Scientist: The surface this binder covers, on a RecX family transcriptional regulator from Staphylococcaceae, spans helices, strands and loops, mixing hydrophobic side chains with charged ones.

The target is: MLKITKLEVQKKNKERLNLFINNEFEMGIDQATYIYFNLRKDLEITKSKLQEIKDYDQYRQALNQAIVYLSHKKRTKYEVEKYLTDKEYGSDLIDRVIEYCQSNKYIDHKDYIESLKNTILKTTDKGTYHFERVANEKGLGHDFV

The starting binder is: EEERRRRRRREDDDYDDEEEENKRILIAHYSFYIIQLLEKLKQVDEEEREVTRELLLHYFKKFFPALNQ

The predicted pose of the binder on its target:
């Protein structure tokens, strides 16, 4: 069994974490990988599970690049496929990325994207108000930094 | 050079319209992770809470400026 001994947010890229196993640096992972596998300190995993984490993280790296690419300009499915192929991702992984983007309406649906924005605005306003109120009451303006 | 500048200006105009649509894509992307991190924050113990808070703060810093622009 392998043991996760540390997880820390990277200094240069706050969207990635450093994963330490048995007190040694193993790899950087995307925050989506951290959430998906519910990784935490002292979690014990098999070598098979570690490989599963690595495979998923490669998929998330490709997916993140596709989302950024889509965010810069209107893109066709072919353009996204070519972009990821030029970055040397395998065709099976690229198909997963395209399917994810389509099923989550990142490529196709303004209405769905607007609905997600409205949901987080509603949730975040309550959360932001709570954090600001607690910080002001305690006089600790950066307790959460 | 003049034709290259005219093509750039035409792409910039398209980029401006797509930039607003593309901001919505990024906002949706950040919103999804903020929601997941808020839910995770409810479930984690003290040590993981700090990691979760650091991630959450990062996405808030990206989300709110993007929303206001």
């Amino acid at each position: 069994m392998l043991k996760i001994t540390k997880l820390e947010v990277q200094k240069k890229n706050k969207e990635r974490l450093n994963l330490f196993i048995n007190n040694e640096f193993e790899m950087g992972i995307d925050q989506a990988t951290y959430i998906y596998f519910n990784l935490r300190k002292d979690l014990e995993i098999t070598k098979s599970k570690l490989q599963e984490i690595k495979d998923y993280d490669q998929y998330r790296q490709a997916l993140n690049q596709a989302i950024v690419y889509l965010s810069h300009k209107k893109r066709t499915k072919y353009e996204v496929e070519k972009y990821l192929t030029d970055k040397e991702y395998g065709s099976d992984l690229i198909d997963r990325v395209i399917e994810y983007c389509q099923s989550n309406k990142y490529i196709d649906h303004k209405d769905y994207i607007e609905s997600l924005k409205n949901t987080i605005l509603k949730t975040t306003d309550k959360g932001t108000y709570h954090f600001e109120r607690v910080a002001n009451e305690k006089g600790l303006g950066h307790d959460f930094v | 050079e003049e034709e290259r500048r005219r093509r750039r200006r035409r792409e910039d105009d398209d980029y401006d319209d797509e930039e607003e649509e593309n901001k919505r894509i990024l906002i949706a992307h950040y919103s999804f992770y903020i929601i997941q991190l808020l839910e995770k924050l409810k479930q984690v113990d003290e040590e993981e809470r700090e990691v979760t808070r650091e991630l959450l703060l990062h996405y808030f810093k990206k989300f709110f400026p993007a929303l206001n622009q």

How does the pair look?

Colleague: The binder begins without a reliable placement. All structures and outcomes here come from evaluating computer-generated interfaces, and none is measured.

Scientist: What do V51T and K62E do, in the binder's second helix?

Colleague: Predicted affinity stays about level. Neither the added hydroxyl nor the reversed charge settles the binder's position.

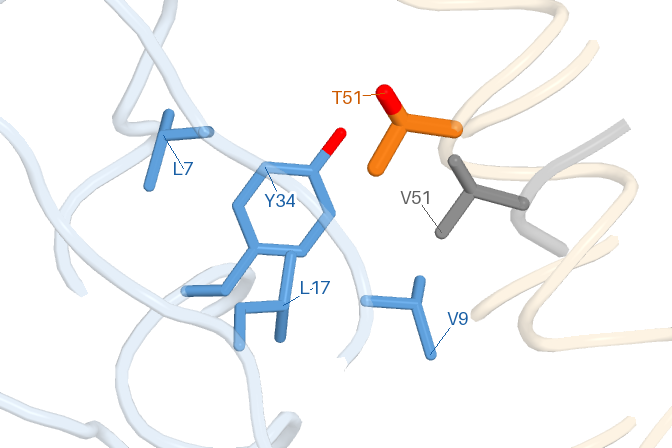
V51T is shown with target L7, V9, L17 and Y34, with the old side chain gray, the new one orange and target residues blue. In every panel, a dashed line is a polar contact in that particular model; the description keeps to bonds found in a majority of the models.

Scientist: And E47Q with F60H, in the same helix?

Colleague: The candidate performs much like the start in silico. With placement still uncertain, there are no dependable contacts to compare.

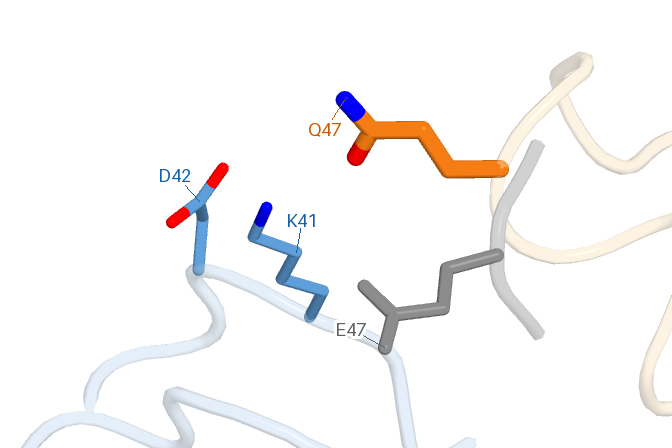
E47Q is shown with target K41 and D42, the old binder overlaid on the new pose.

Scientist: What about L26F, in the first helix?

Colleague: It is about as likely to bind, by the model. The larger, aromatic side chain finds no definite site.

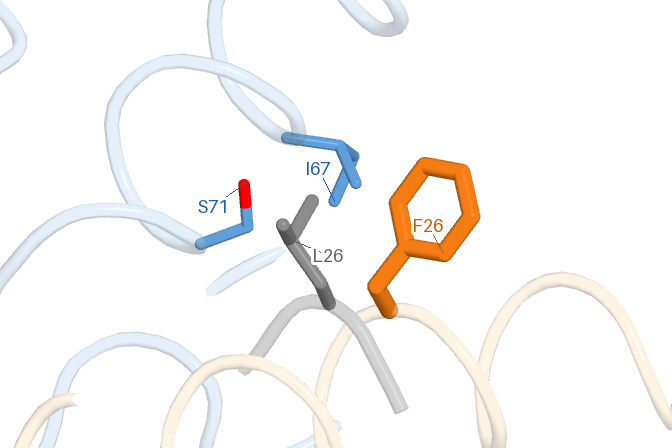
L26F is shown with target I67 and S71.

Scientist: And I35E with F60Q, one in each helix?

Colleague: Little change in affinity is expected. Making these hydrophobic positions polar leaves the pose unresolved.

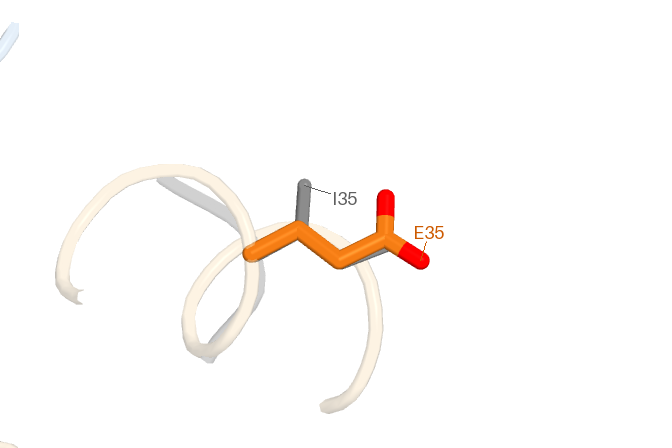
I35E is shown with the old binder overlaid on the new pose and no target residue close enough to draw.

Scientist: How about I35M with L57Y?

Colleague: Predicted affinity hardly moves. A flexible side chain in the first helix and an aromatic one in the second leave docking uncertain.

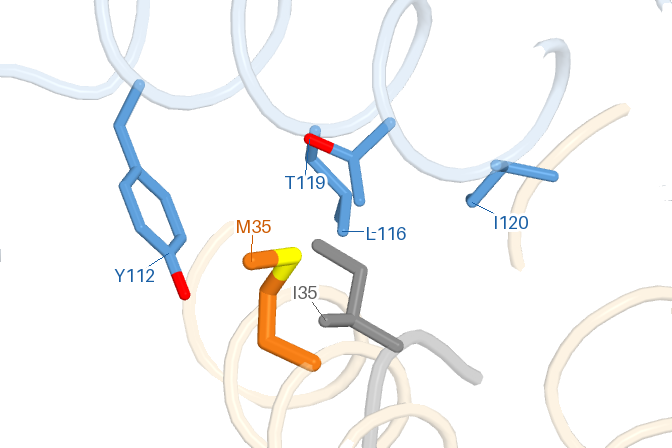
I35M is shown with target Y112, L116, T119 and I120.

Scientist: And R24Q with I27L, in the first helix?

Colleague: The candidate is level with the start in silico. Removing a charge and shifting a branch point yields no clear placement, so the start remains the best design so far.

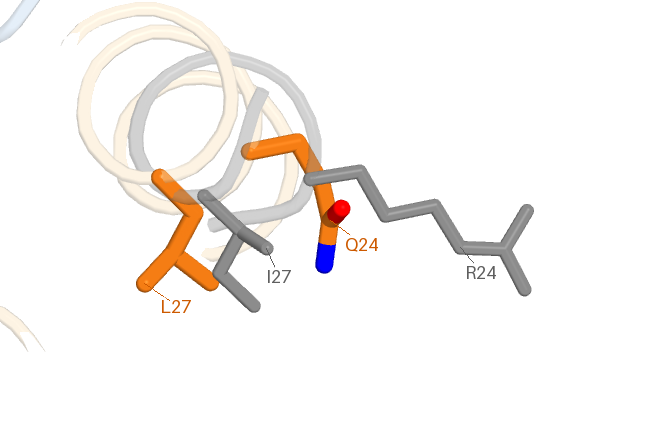
R24Q and I27L are shown with the old binder overlaid on the new pose and no target residue close enough to draw.

Scientist: What does K40F do, also in the first helix?

Colleague: The modelled interface improves. The binder now has a defined pose, with F40 against target Y34, I35 and N38. A rigid ring probably suits this largely hydrophobic patch better than a charged lysine. K40F is carried forward.

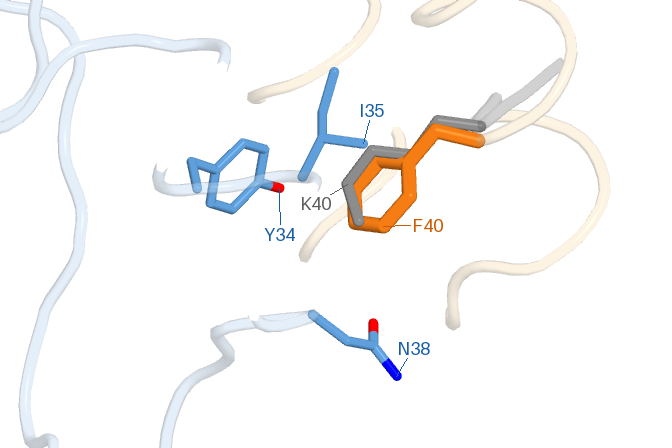
K40F is shown with target Y34, I35 and N38, the old binder overlaid on the new pose.

Scientist: And V51T on that background?

Colleague: Affinity is expected to stay about the same. Threonine, similar in shape to valine, rests against target Y34 just as valine does. The best design so far keeps V51.

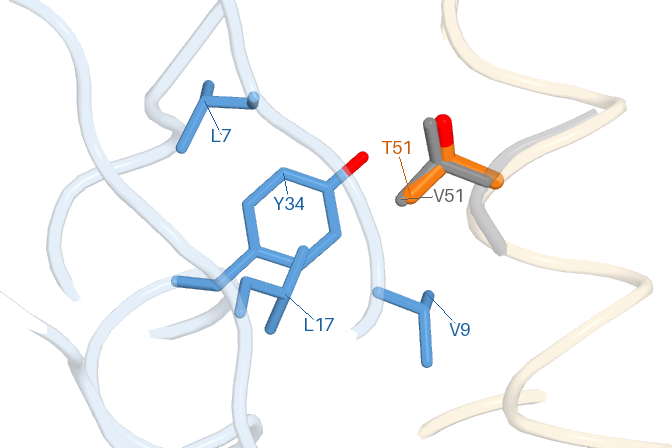
V51T is shown with target L7, V9, L17 and Y34.

Scientist: What about A28D in the first helix with D45G in a loop?

Colleague: Predicted affinity rises sharply. Binder A28 only grazes target Y106, whereas D28 lies against it. Position 45 has no lasting contact either way, but binder E48 gains a backbone hydrogen bond to target Y34. Glycine may let the loop adjust, though the mutations' contributions cannot be separated. Both are kept.

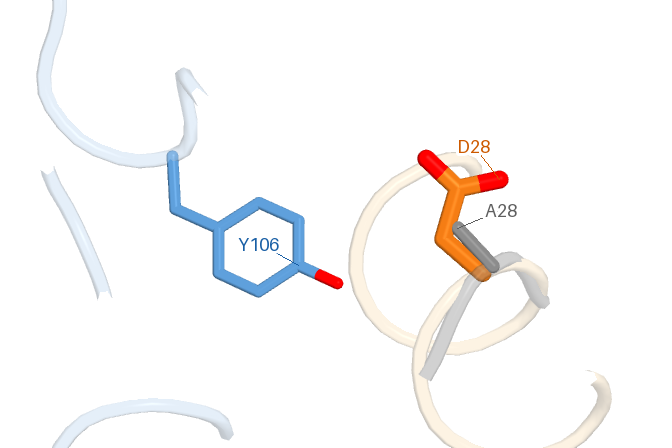
A28D is shown with target Y106.

Scientist: And F40L?

Colleague: It underperforms the best design so far in silico. Leucine keeps target Y34 but loses I35 and N38, and binder L26 leaves target S71. Despite gains elsewhere, the smaller side chain seems to cover too little of the patch.

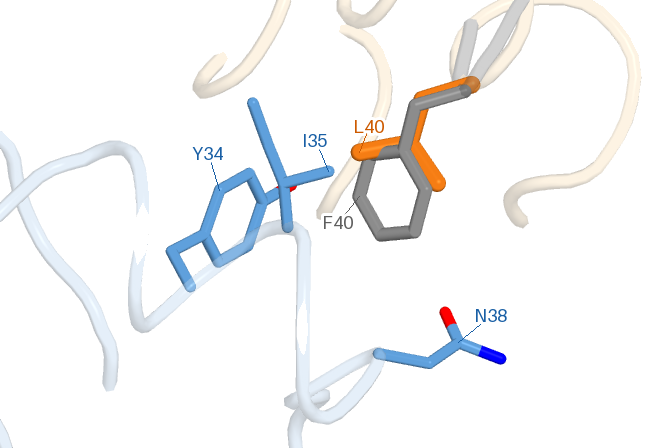
F40L is shown with target Y34, I35 and N38.

Scientist: How do F32W and E54F fare?

Colleague: The modelled interface deteriorates badly. Binder residue 32 goes from brushing target Y100 to contacting A32 and R60. F54 still meets target V9 and K14, but cannot form glutamate's salt bridge with K14. Binder E47's salt bridge to target K41 and E48's bond to Y34 also disappear. These losses may outweigh the added packing, though either mutation could be responsible.

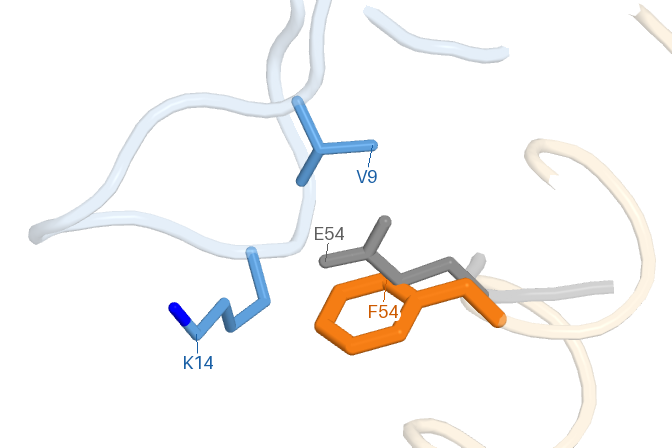
E54F is shown with target V9 and K14.

Scientist: And E54W with Y59K, in the second helix?

Colleague: That candidate is less likely to bind, by the model. W54 lies against target K14, without the salt bridge or the V9 contact. Binder residue 59 trades packing against target E15 and Q31 for a salt bridge to E15, which apparently does not compensate.

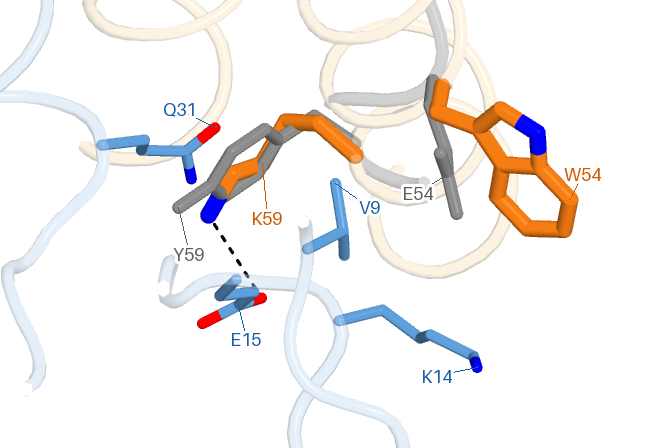
Y59K and E54W are shown with target V9, K14, E15 and Q31.

Scientist: What about V51L?

Colleague: It is expected to reduce affinity. Leucine reaches beyond target Y34 to L7, E8, V9 and L17, but the salt bridges from binder E47 and E54 to target K41 and K14 vanish. Since threonine is tolerated, extra bulk may be nudging the helix out of place.

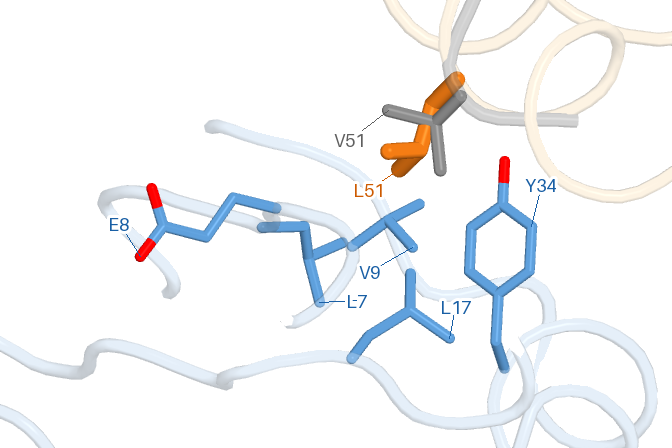
V51L is shown with target L7, E8, V9, L17 and Y34.

Scientist: And E48I, in the same helix?

Colleague: Predicted affinity falls steeply, and the pose becomes unreliable. Glutamate lies along target R40 and hydrogen-bonds to the backbone of K41, while its own backbone bonds to Y34. Isoleucine's side chain cannot hydrogen-bond, so an anchor on this positively charged loop is probably lost.

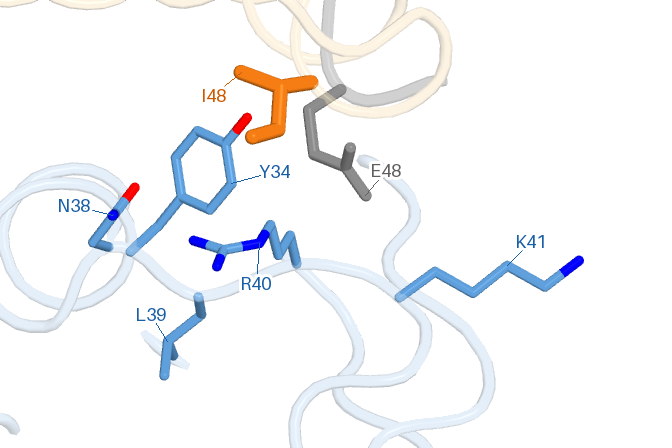
E48I is shown with target Y34, N38, L39, R40 and K41.

Scientist: What do Y33N and Y59N do, one in each helix?

Colleague: Together they outperform the best design so far in silico, and both are retained. Binder Y33 contacts target Q31 and hydrogen-bonds to R60 and N64, whereas N33 only skims Q31. N59 replaces packing against target E15 and Q31 with a hydrogen bond to Q31. Binder Y30 and L55 now reach E15, Y30 with a hydrogen bond, although K62 loses its salt bridge there. Smaller side chains may let their neighbours settle, but neither mutation can be credited alone.

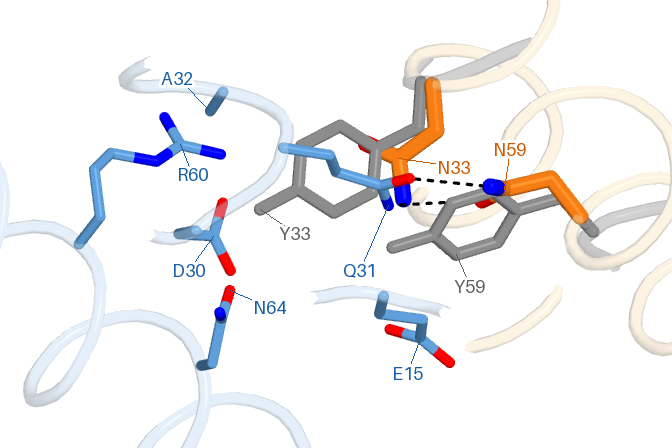
Y33N and Y59N are shown with target E15, D30, Q31, A32, R60 and N64.

Scientist: And F40I with L55I?

Colleague: The candidate is far less likely to bind, by the model. I40 retains only target I35, I55 loses target E15, and binder V51 leaves Y34. Isoleucine branches close to the backbone and may fit one or both sites poorly.

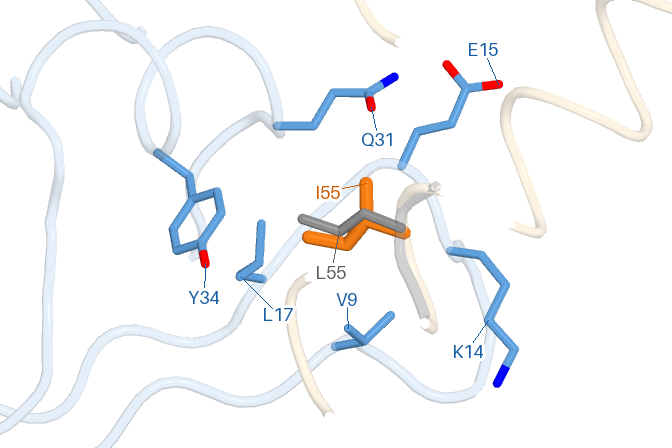
L55I is shown with target V9, K14, E15, L17, Q31 and Y34.

Scientist: How about V51Y with T52I?

Colleague: A large drop in affinity is expected. Y51 leaves target Y34 for L7, hydrogen-bonding to its backbone. I52 lacks the hydroxyl with which threonine bonds to Y34, and scarcely reaches that residue. Loosening the hold on Y34 is a plausible cause.

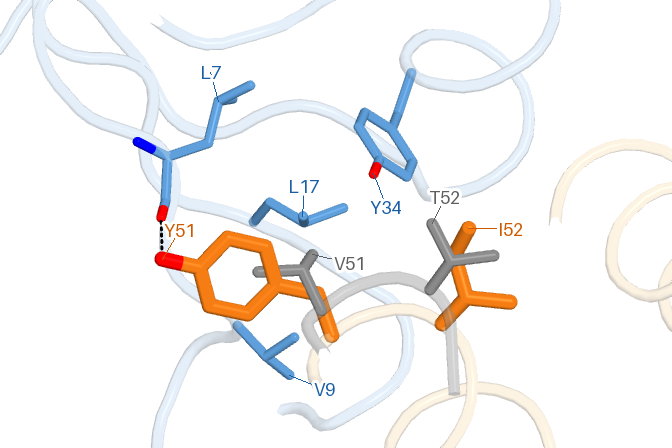
V51Y and T52I are shown with target L7, V9, L17 and Y34.

Scientist: And H29Q with E48I?

Colleague: The modelled interface deteriorates greatly, and the pose shifts. Q29 keeps histidine's contact with target I67 and adds a hydrogen bond to Y100, but I48 holds none of glutamate's contacts. Given its effect alone, E48I is the likely cause.

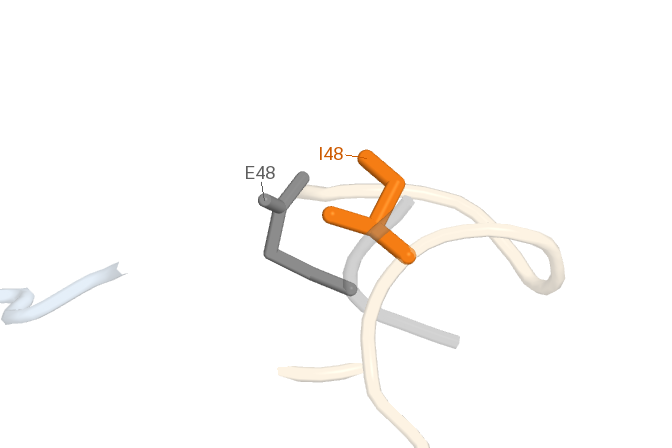
E48I is shown with the old binder overlaid on the new pose and no target residue close enough to draw.

Scientist: What does F40M do?

Colleague: Predicted affinity falls. Methionine still meets target Y34, I35 and N38, so its own contacts do not explain the result, though binder L55 loses target E15. A flat, rigid ring may fit better than a flexible chain.

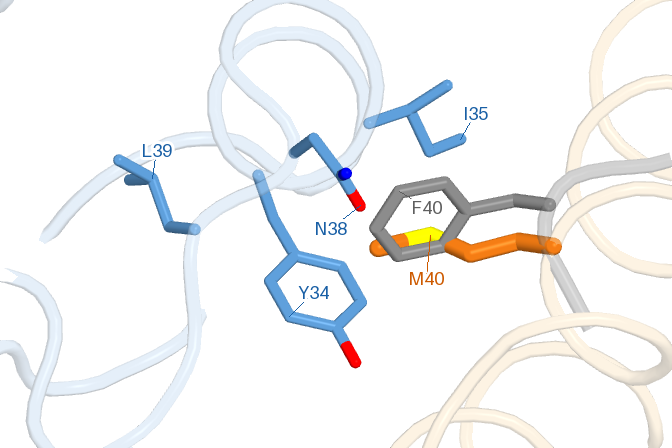
F40M is shown with target Y34, I35, N38 and L39.

Scientist: Which design comes out best overall?

Colleague: The one carrying A28D, Y33N, K40F, D45G and Y59N. It far outperforms the start in silico, with a confidently modelled interface.

Its sequence is: EEERRRRRRREDDDYDDEEEENKRILIDHYSFNIIQLLEFLKQVGEEEREVTRELLLHNFKKFFPALNQ

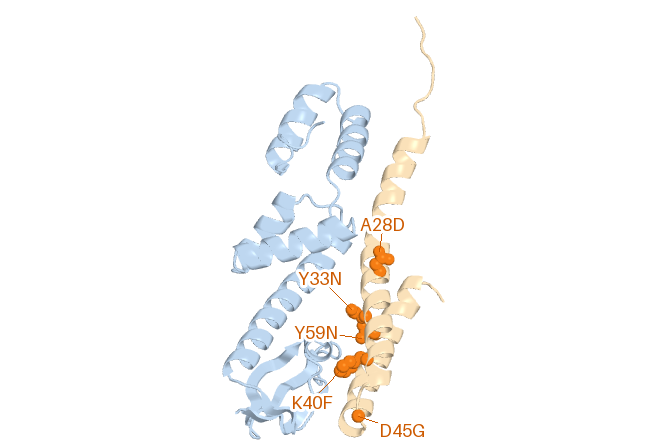
The final complex is shown with the target pale blue, the binder pale orange and side chains that differ from the start as orange spheres.

Scientist: So what does this target want from a binder?

Colleague: The predictions favor surrounding target Y34. That means phenylalanine at binder position 40, a compact valine or threonine at 51, and glutamate at 48 to hold the R40 and K41 loop. Evidence from paired mutations also supports keeping binder T52 for its hydrogen bond to Y34, L55 for its broad packing, and E54 opposite target K14. Binder D28 beside target Y106 with G45 in the loop, and asparagines at 33 and 59 near target Q31, are favored as pairs.

The predictions disfavor leucine or methionine at 40, bulk at 51, isoleucine at 48 and, less certainly, aromatics at 54. Extra packing tends not to pay here when it costs the existing salt bridges and hydrogen bonds.